Minibinder design against a Paenibacillus sigma-70 region 4 protein

The binder covers a mostly helical surface on an RNA polymerase sigma-70 region 4 domain-containing protein from Paenibacillus. This surface spans an acidic helix, a lysine-rich helix and the hydrophobic end of the chain, and the 87-residue binder meets it with its second and third helices.

Target sequence: MLAEQLELFPRATKEDIEATRQLLDEYVACVNNVKVLEEDGIEKLDPEEKKTYDKSVYKINRLNRAVKLIVNQDIREIIKYRYIEGNGHSLTIQKYAKVMDVSTVNRKINKGIESIADSLIKW

Starting binder: SEEAERLLEEFKRLIRELEEIEEEHPDNEALKRAVKPLAYDYEDFEDRIDKAERSGKGNERMIRIWMSVIRRRIEQIRALIEKARSS

Predicted starting complex, target first:
């Protein structure tokens, strides 16, 4: 609420987009960390493990929300396939270049990262 | 770098200021939600600066990227402090 009133229409800079790309590359690792700690039992975590758990959950939740806010369905699905499901660039190209030019796939990925970055700087 | 350390110190200082305001307004749930994750942001930024400084070639670009992100977050926290005080 308060942060929204500061910048009604903020735009991510190229630095924000690059930082967002790094966060997306780390998504699956964050999910794996949460899974390992949950297998140990959340109530049994020591303070350092609890801090790691809470930080990872925070990152995951921010990215999940930002992905849901991508307006274009094709872009959202490509982003999910590449980053949320962790398939990586090569498999993403193999899957989607069958139905669109590789340059179009790359452009849609970049637009998705930009949308996520725009959402993340608001929060 | 000295500039990155200065930014991280400012970020931590602003978090402490906002936490003090939060304590003065215990029934402000929106403020609580805004303050709670800031420690996670700080630690993540600290780790990223440290990692960038330890990488060889290209560390300047990575430091610049994360310093830009940190500066934006600082401005957001400053604005949140101003809003919280004027309410």

All structures and effects on binding here are a model's predictions, plausible but never measured. Each candidate carries substitutions in the reference, meaning the best binder so far, and is compared with it.

R48->F, in helix 2, is predicted to be unfavorable for binding. The arginine hydrogen-bonds to target Q22 and forms a salt bridge with target E26, whereas phenylalanine rests against target L23 and E26. Binder K51 takes up a bridge to E26, but this and the new packing apparently do not replace what the arginine supplies.

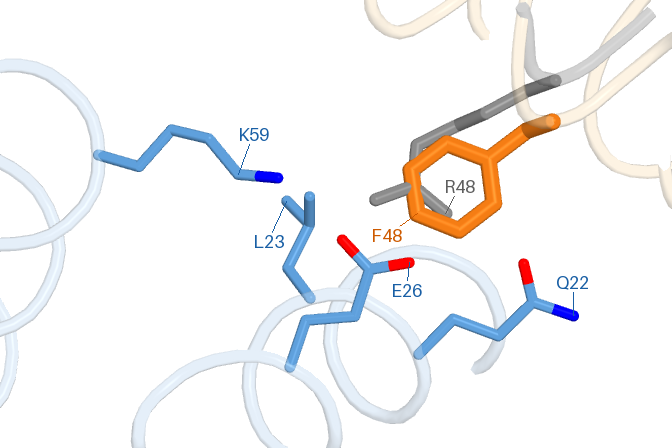
R48->F, with the old side chain in gray, the new one in orange and target Q22, L23, E26 and K59 in blue. Only one of the repeated predictions is pictured each time, with dashes for its possible hydrogen bonds; the text follows the consensus of the predictions, so the two can differ.

For the D44->E candidate, the modelled interface binds about as well as the reference. Either acid in this helix 2 position pairs with target K59, although glutamate no longer packs against it. Keeping the charge seems to be enough, and the reference retains D44.

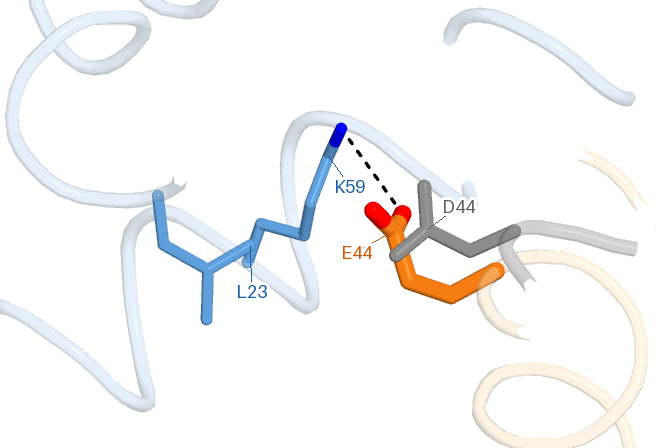
D44->E beside target L23 and K59.

With S68->T in helix 3, binding is expected to stay roughly level. Both small hydroxyl side chains lie against target E15, and the added methyl finds no new partner. The substitution is not kept.

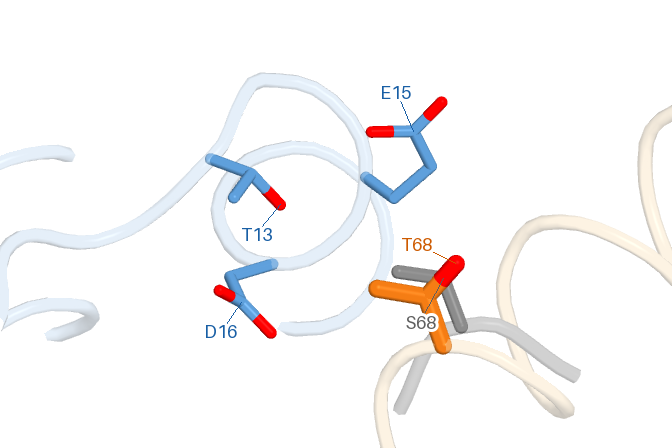
S68->T with target T13, E15 and D16.

M62->Q, also in helix 3, is predicted to favor binding. Methionine only grazes target Q22, while glutamine hydrogen-bonds to it. An amide probably suits this polar neighbor better than a thioether does. This candidate becomes the reference.

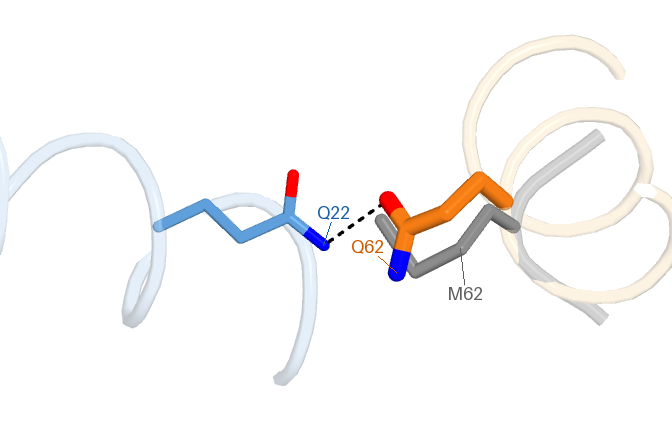
M62->Q next to target Q22.

For P37->I in helix 2, computed binding is about the same. Proline touches target Y58, and isoleucine extends to target R62 and W123 as well. Binder A34 and L38 also reach W123, but binder D41 and I65 lose packing, so gains and losses may cancel. The reference is unchanged.

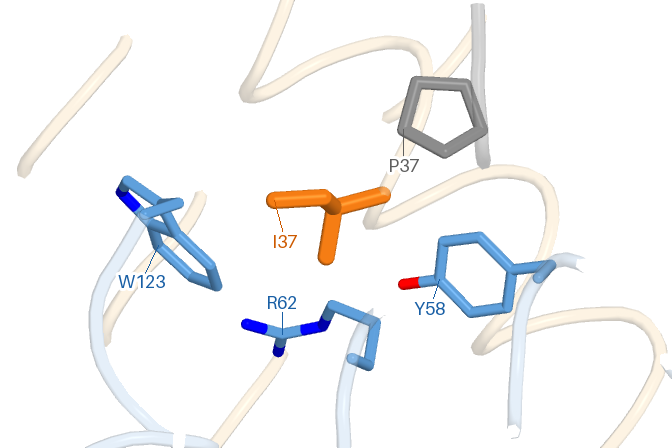
P37->I among target Y58, R62 and W123.

With D41->V, E43->K and S68->N together, binding is expected to fall sharply. Valine still touches target Y58 but cannot hydrogen-bond to it, and the charge reversal at binder position 43 removes the salt bridge to target K51. Asparagine adds a hydrogen bond to target D16. The helix 2 losses plausibly outweigh that gain, though no single substitution can be blamed.

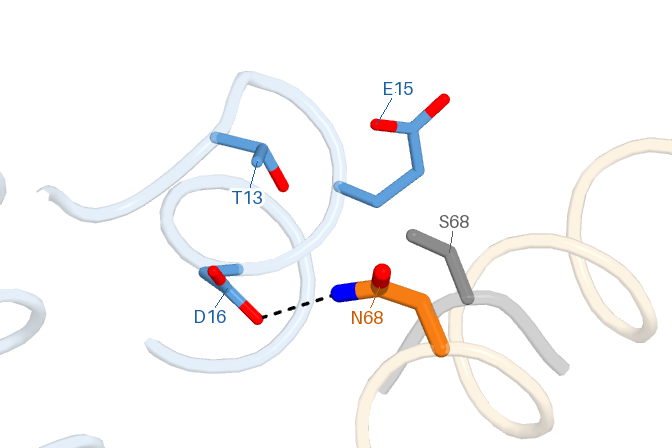
S68->N with target T13, E15 and D16.

The combination of R48->L, R61->Y and Q62->L is predicted to be strongly unfavorable. In the reference, the arginines pair with target E26 and E18, respectively, and the glutamine bonds to target Q22. The candidate cannot be placed reliably on the target, perhaps because so much polar pairing disappears at once.

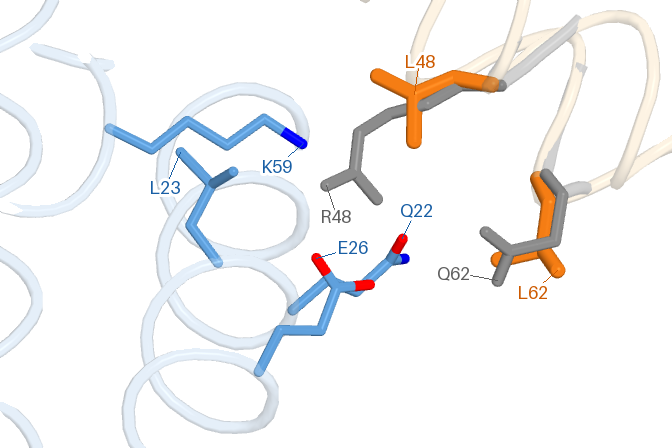
R48->L and Q62->L laid onto the reference pose, with target Q22, L23, E26 and K59.

For R72->E in helix 3, modelled binding is far worse. Arginine forms a salt bridge with target D16 and packs against target I121, while the glutamate candidate has no dependable bound position. Repulsion between the new acid and the target's acidic helix is a likely cause.

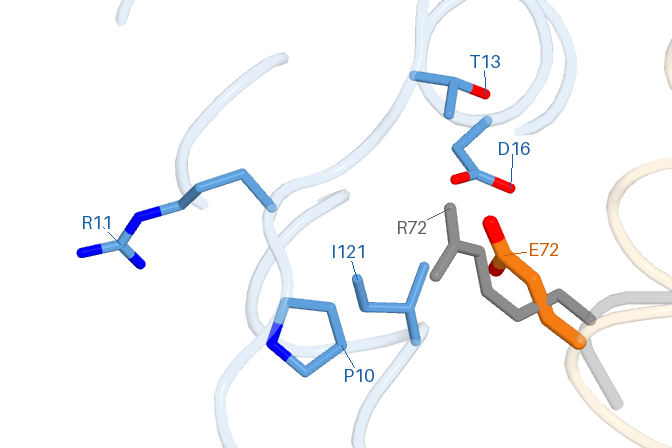
R72->E laid onto the reference pose, with target P10, R11, T13, D16 and I121.

With R48->Y, binding is expected to drop far below the reference. Tyrosine lies against target L23 and E26 and hydrogen-bonds to target E26 and K59, but the arginine's salt bridge is gone, and binder Y40 loses its contact with target K55. As with phenylalanine, a neutral ring seems a poor replacement for a flexible positive side chain.

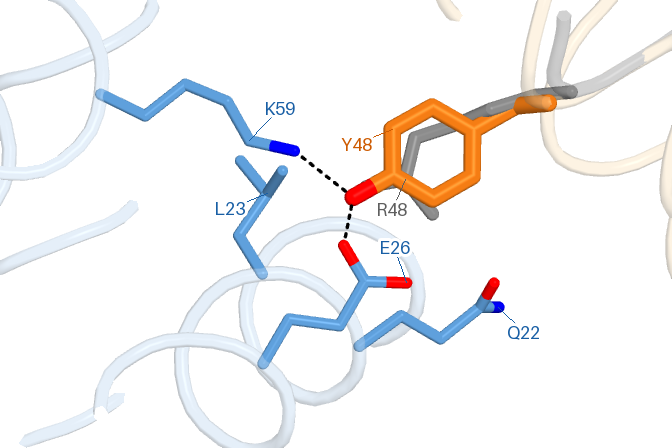
R48->Y with target Q22, L23, E26 and K59.

D41->M, Q62->K and S68->K are together predicted to be very unfavorable. They replace side chains that hydrogen-bond to target Y58 and Q22, along with the small serine against target E15. No trustworthy pose emerges, so contacts cannot show which change matters. Adding lysines near the acidic helix evidently does not guarantee a gain.

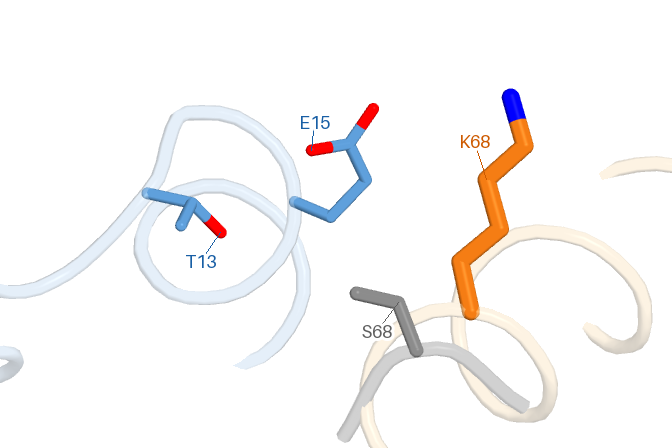
S68->K beside target T13 and E15.

For the candidate with E43->L and R61->K, the modelled interface binds much worse. Leucine gives up the salt bridge to target K51 and leans on target K55, while lysine fails to keep the arginine's bridge to target E18. Contacts shift elsewhere too, including a new bridge from binder D41 to target R62. The lost charge pairs may explain the result, but their effects cannot be separated.

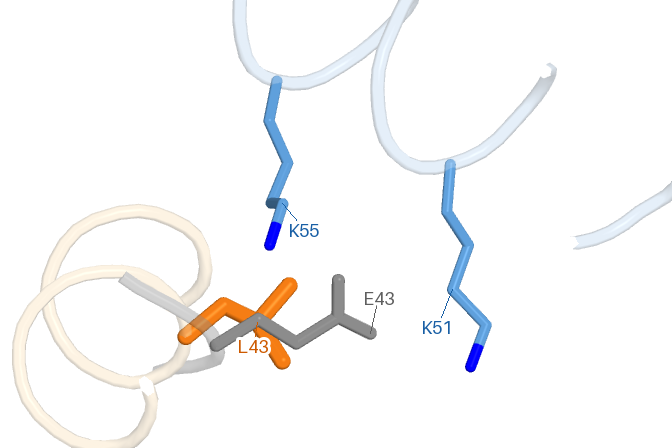
E43->L with target K51 and K55.

With D47->E in helix 2 and E75->A in helix 3, binding is expected to increase. The longer acid keeps the salt bridge to target K55, and binder position 75 has no stable target contact before or after. The contacts do not explain the gain or show which substitution supplies it. Both join Q62 in the new reference.

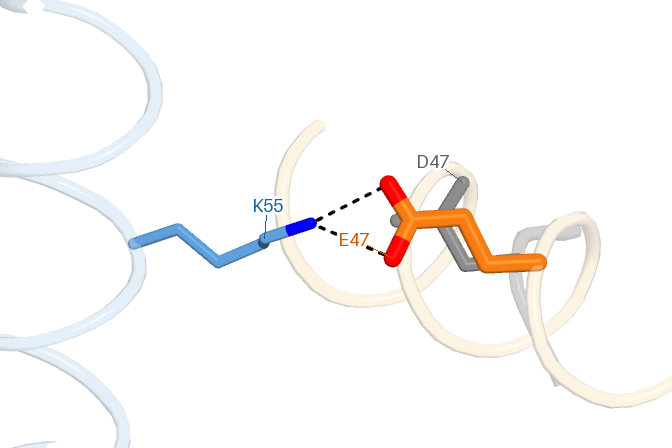
D47->E next to target K55.

A30->T with R48->K, both in helix 2, is predicted to be highly unfavorable. Neither residue at binder position 30 holds a target contact, and lysine preserves the bridge to target E26. Elsewhere, binder D41 lets go of target Y58, and binder D44 comes near the like-charged E26. These shifts may contribute, but cannot be traced to one substitution from this candidate.

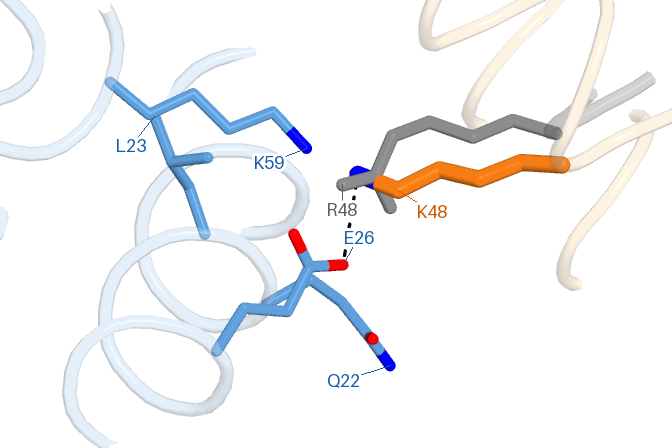
R48->K with target Q22, L23, E26 and K59.

For D41->M, R73->W and Q76->Y together, computed binding is far weaker. In helix 3, tryptophan packs against target W123, which the arginine only brushes, and tyrosine reaches target F9. However, the glutamine's hydrogen bond to the backbone of target I121 is lost, as is the aspartate's to target Y58. Hydrophobic bulk seems not to make up for them.

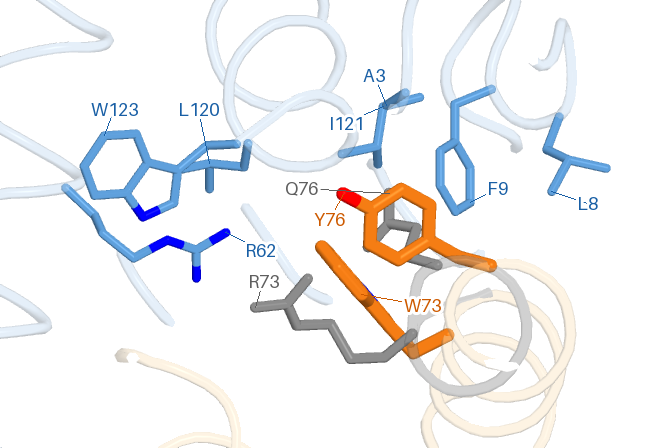
R73->W and Q76->Y with target residues including F9, R62, I121 and W123.

With R48->K and W66->Y, binding is expected to decrease. Tyrosine in helix 3 keeps the tryptophan's contact with target A19 and its hydrogen bond to target Q22, and adds packing against Q22. Lysine still pairs with target E26, but binder D44 again sits close to that acid, which may carry a cost.

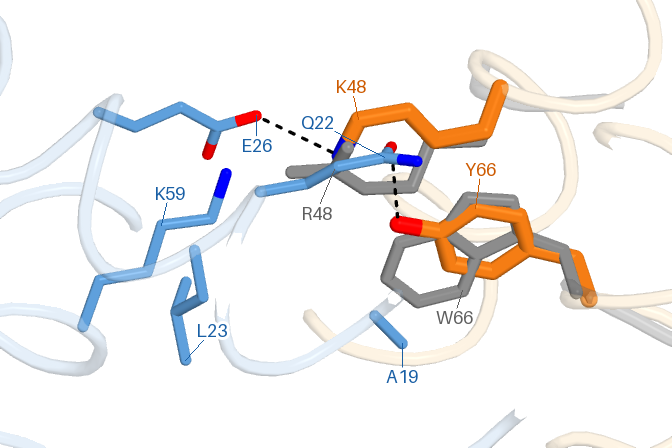
R48->K and W66->Y with target A19, Q22, L23, E26 and K59.

P37->I, R48->K and W66->Y are together predicted to be favorable. The lysine and tyrosine make the same contacts as in the preceding candidate. Isoleucine trades the proline's contact with target Y58 for target R62 and W123, and binder A34 also meets W123, although binder R61 loses its bridge to target E18. Only P37->I separates this candidate from the preceding one, so it accounts for the turnaround, probably through packing around W123. Since it is about neutral alone in an earlier reference, its value seems to depend on the surrounding sequence. All three substitutions are kept.

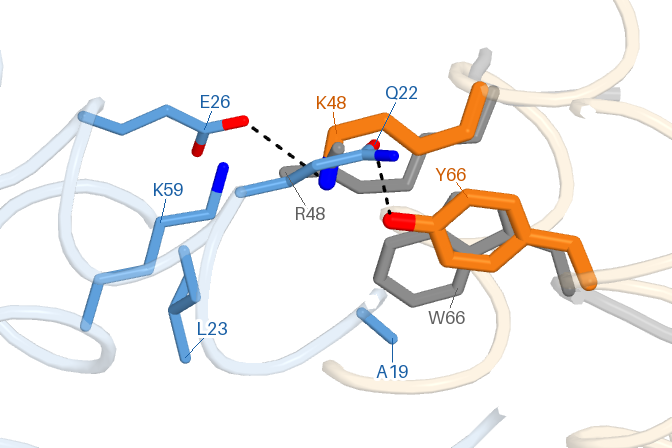
W66->Y and R48->K beside target A19, Q22, L23, E26 and K59.

This last candidate is the best overall, carrying P37->I, D47->E, R48->K, M62->Q, W66->Y and E75->A. It is predicted to bind far better than the starting binder, and its interface is modelled with confidence.

Final binder: SEEAERLLEEFKRLIRELEEIEEEHPDNEALKRAVKILAYDYEDFEEKIDKAERSGKGNERQIRIYMSVIRRRIAQIRALIEKARSS

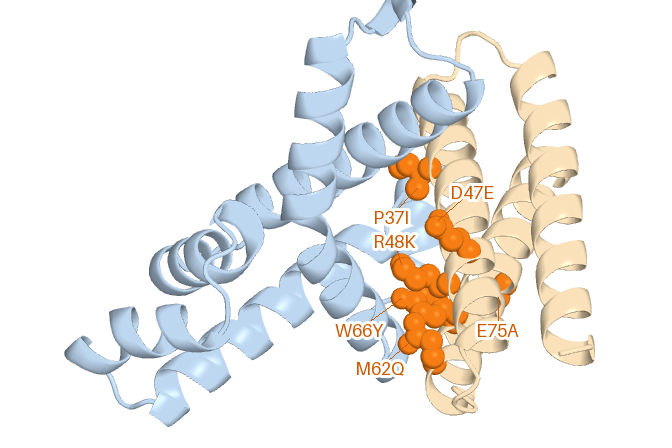
The whole final complex, with the target in pale blue, the binder in pale orange and side chains that differ from the start as orange spheres.

Along binder helix 2, the predictions favor acids at positions 43, 44 and 47, facing target K51, K59 and K55, respectively. Binder Y40 packs against the same target helix, and binder D41 hydrogen-bonds to target Y58. Binder position 48 does best with a positive side chain facing target E26, though lysine comes out ahead only in company with binder I37 and Y66.

Along helix 3, they favor arginine at 72 for target D16, glutamine at 62 and a hydrogen-bonding aromatic at 66 for target Q22, and glutamine at 76 for the backbone of target I121. Serine or threonine fits at 68. In the best design, binder A34, I37, L38, I77 and L80 form a hydrophobic patch around target W123. The predictions argue against an acid at binder position 72, an aromatic ring at 48, and combinations that give up salt bridges or hydrogen bonds for hydrophobic packing.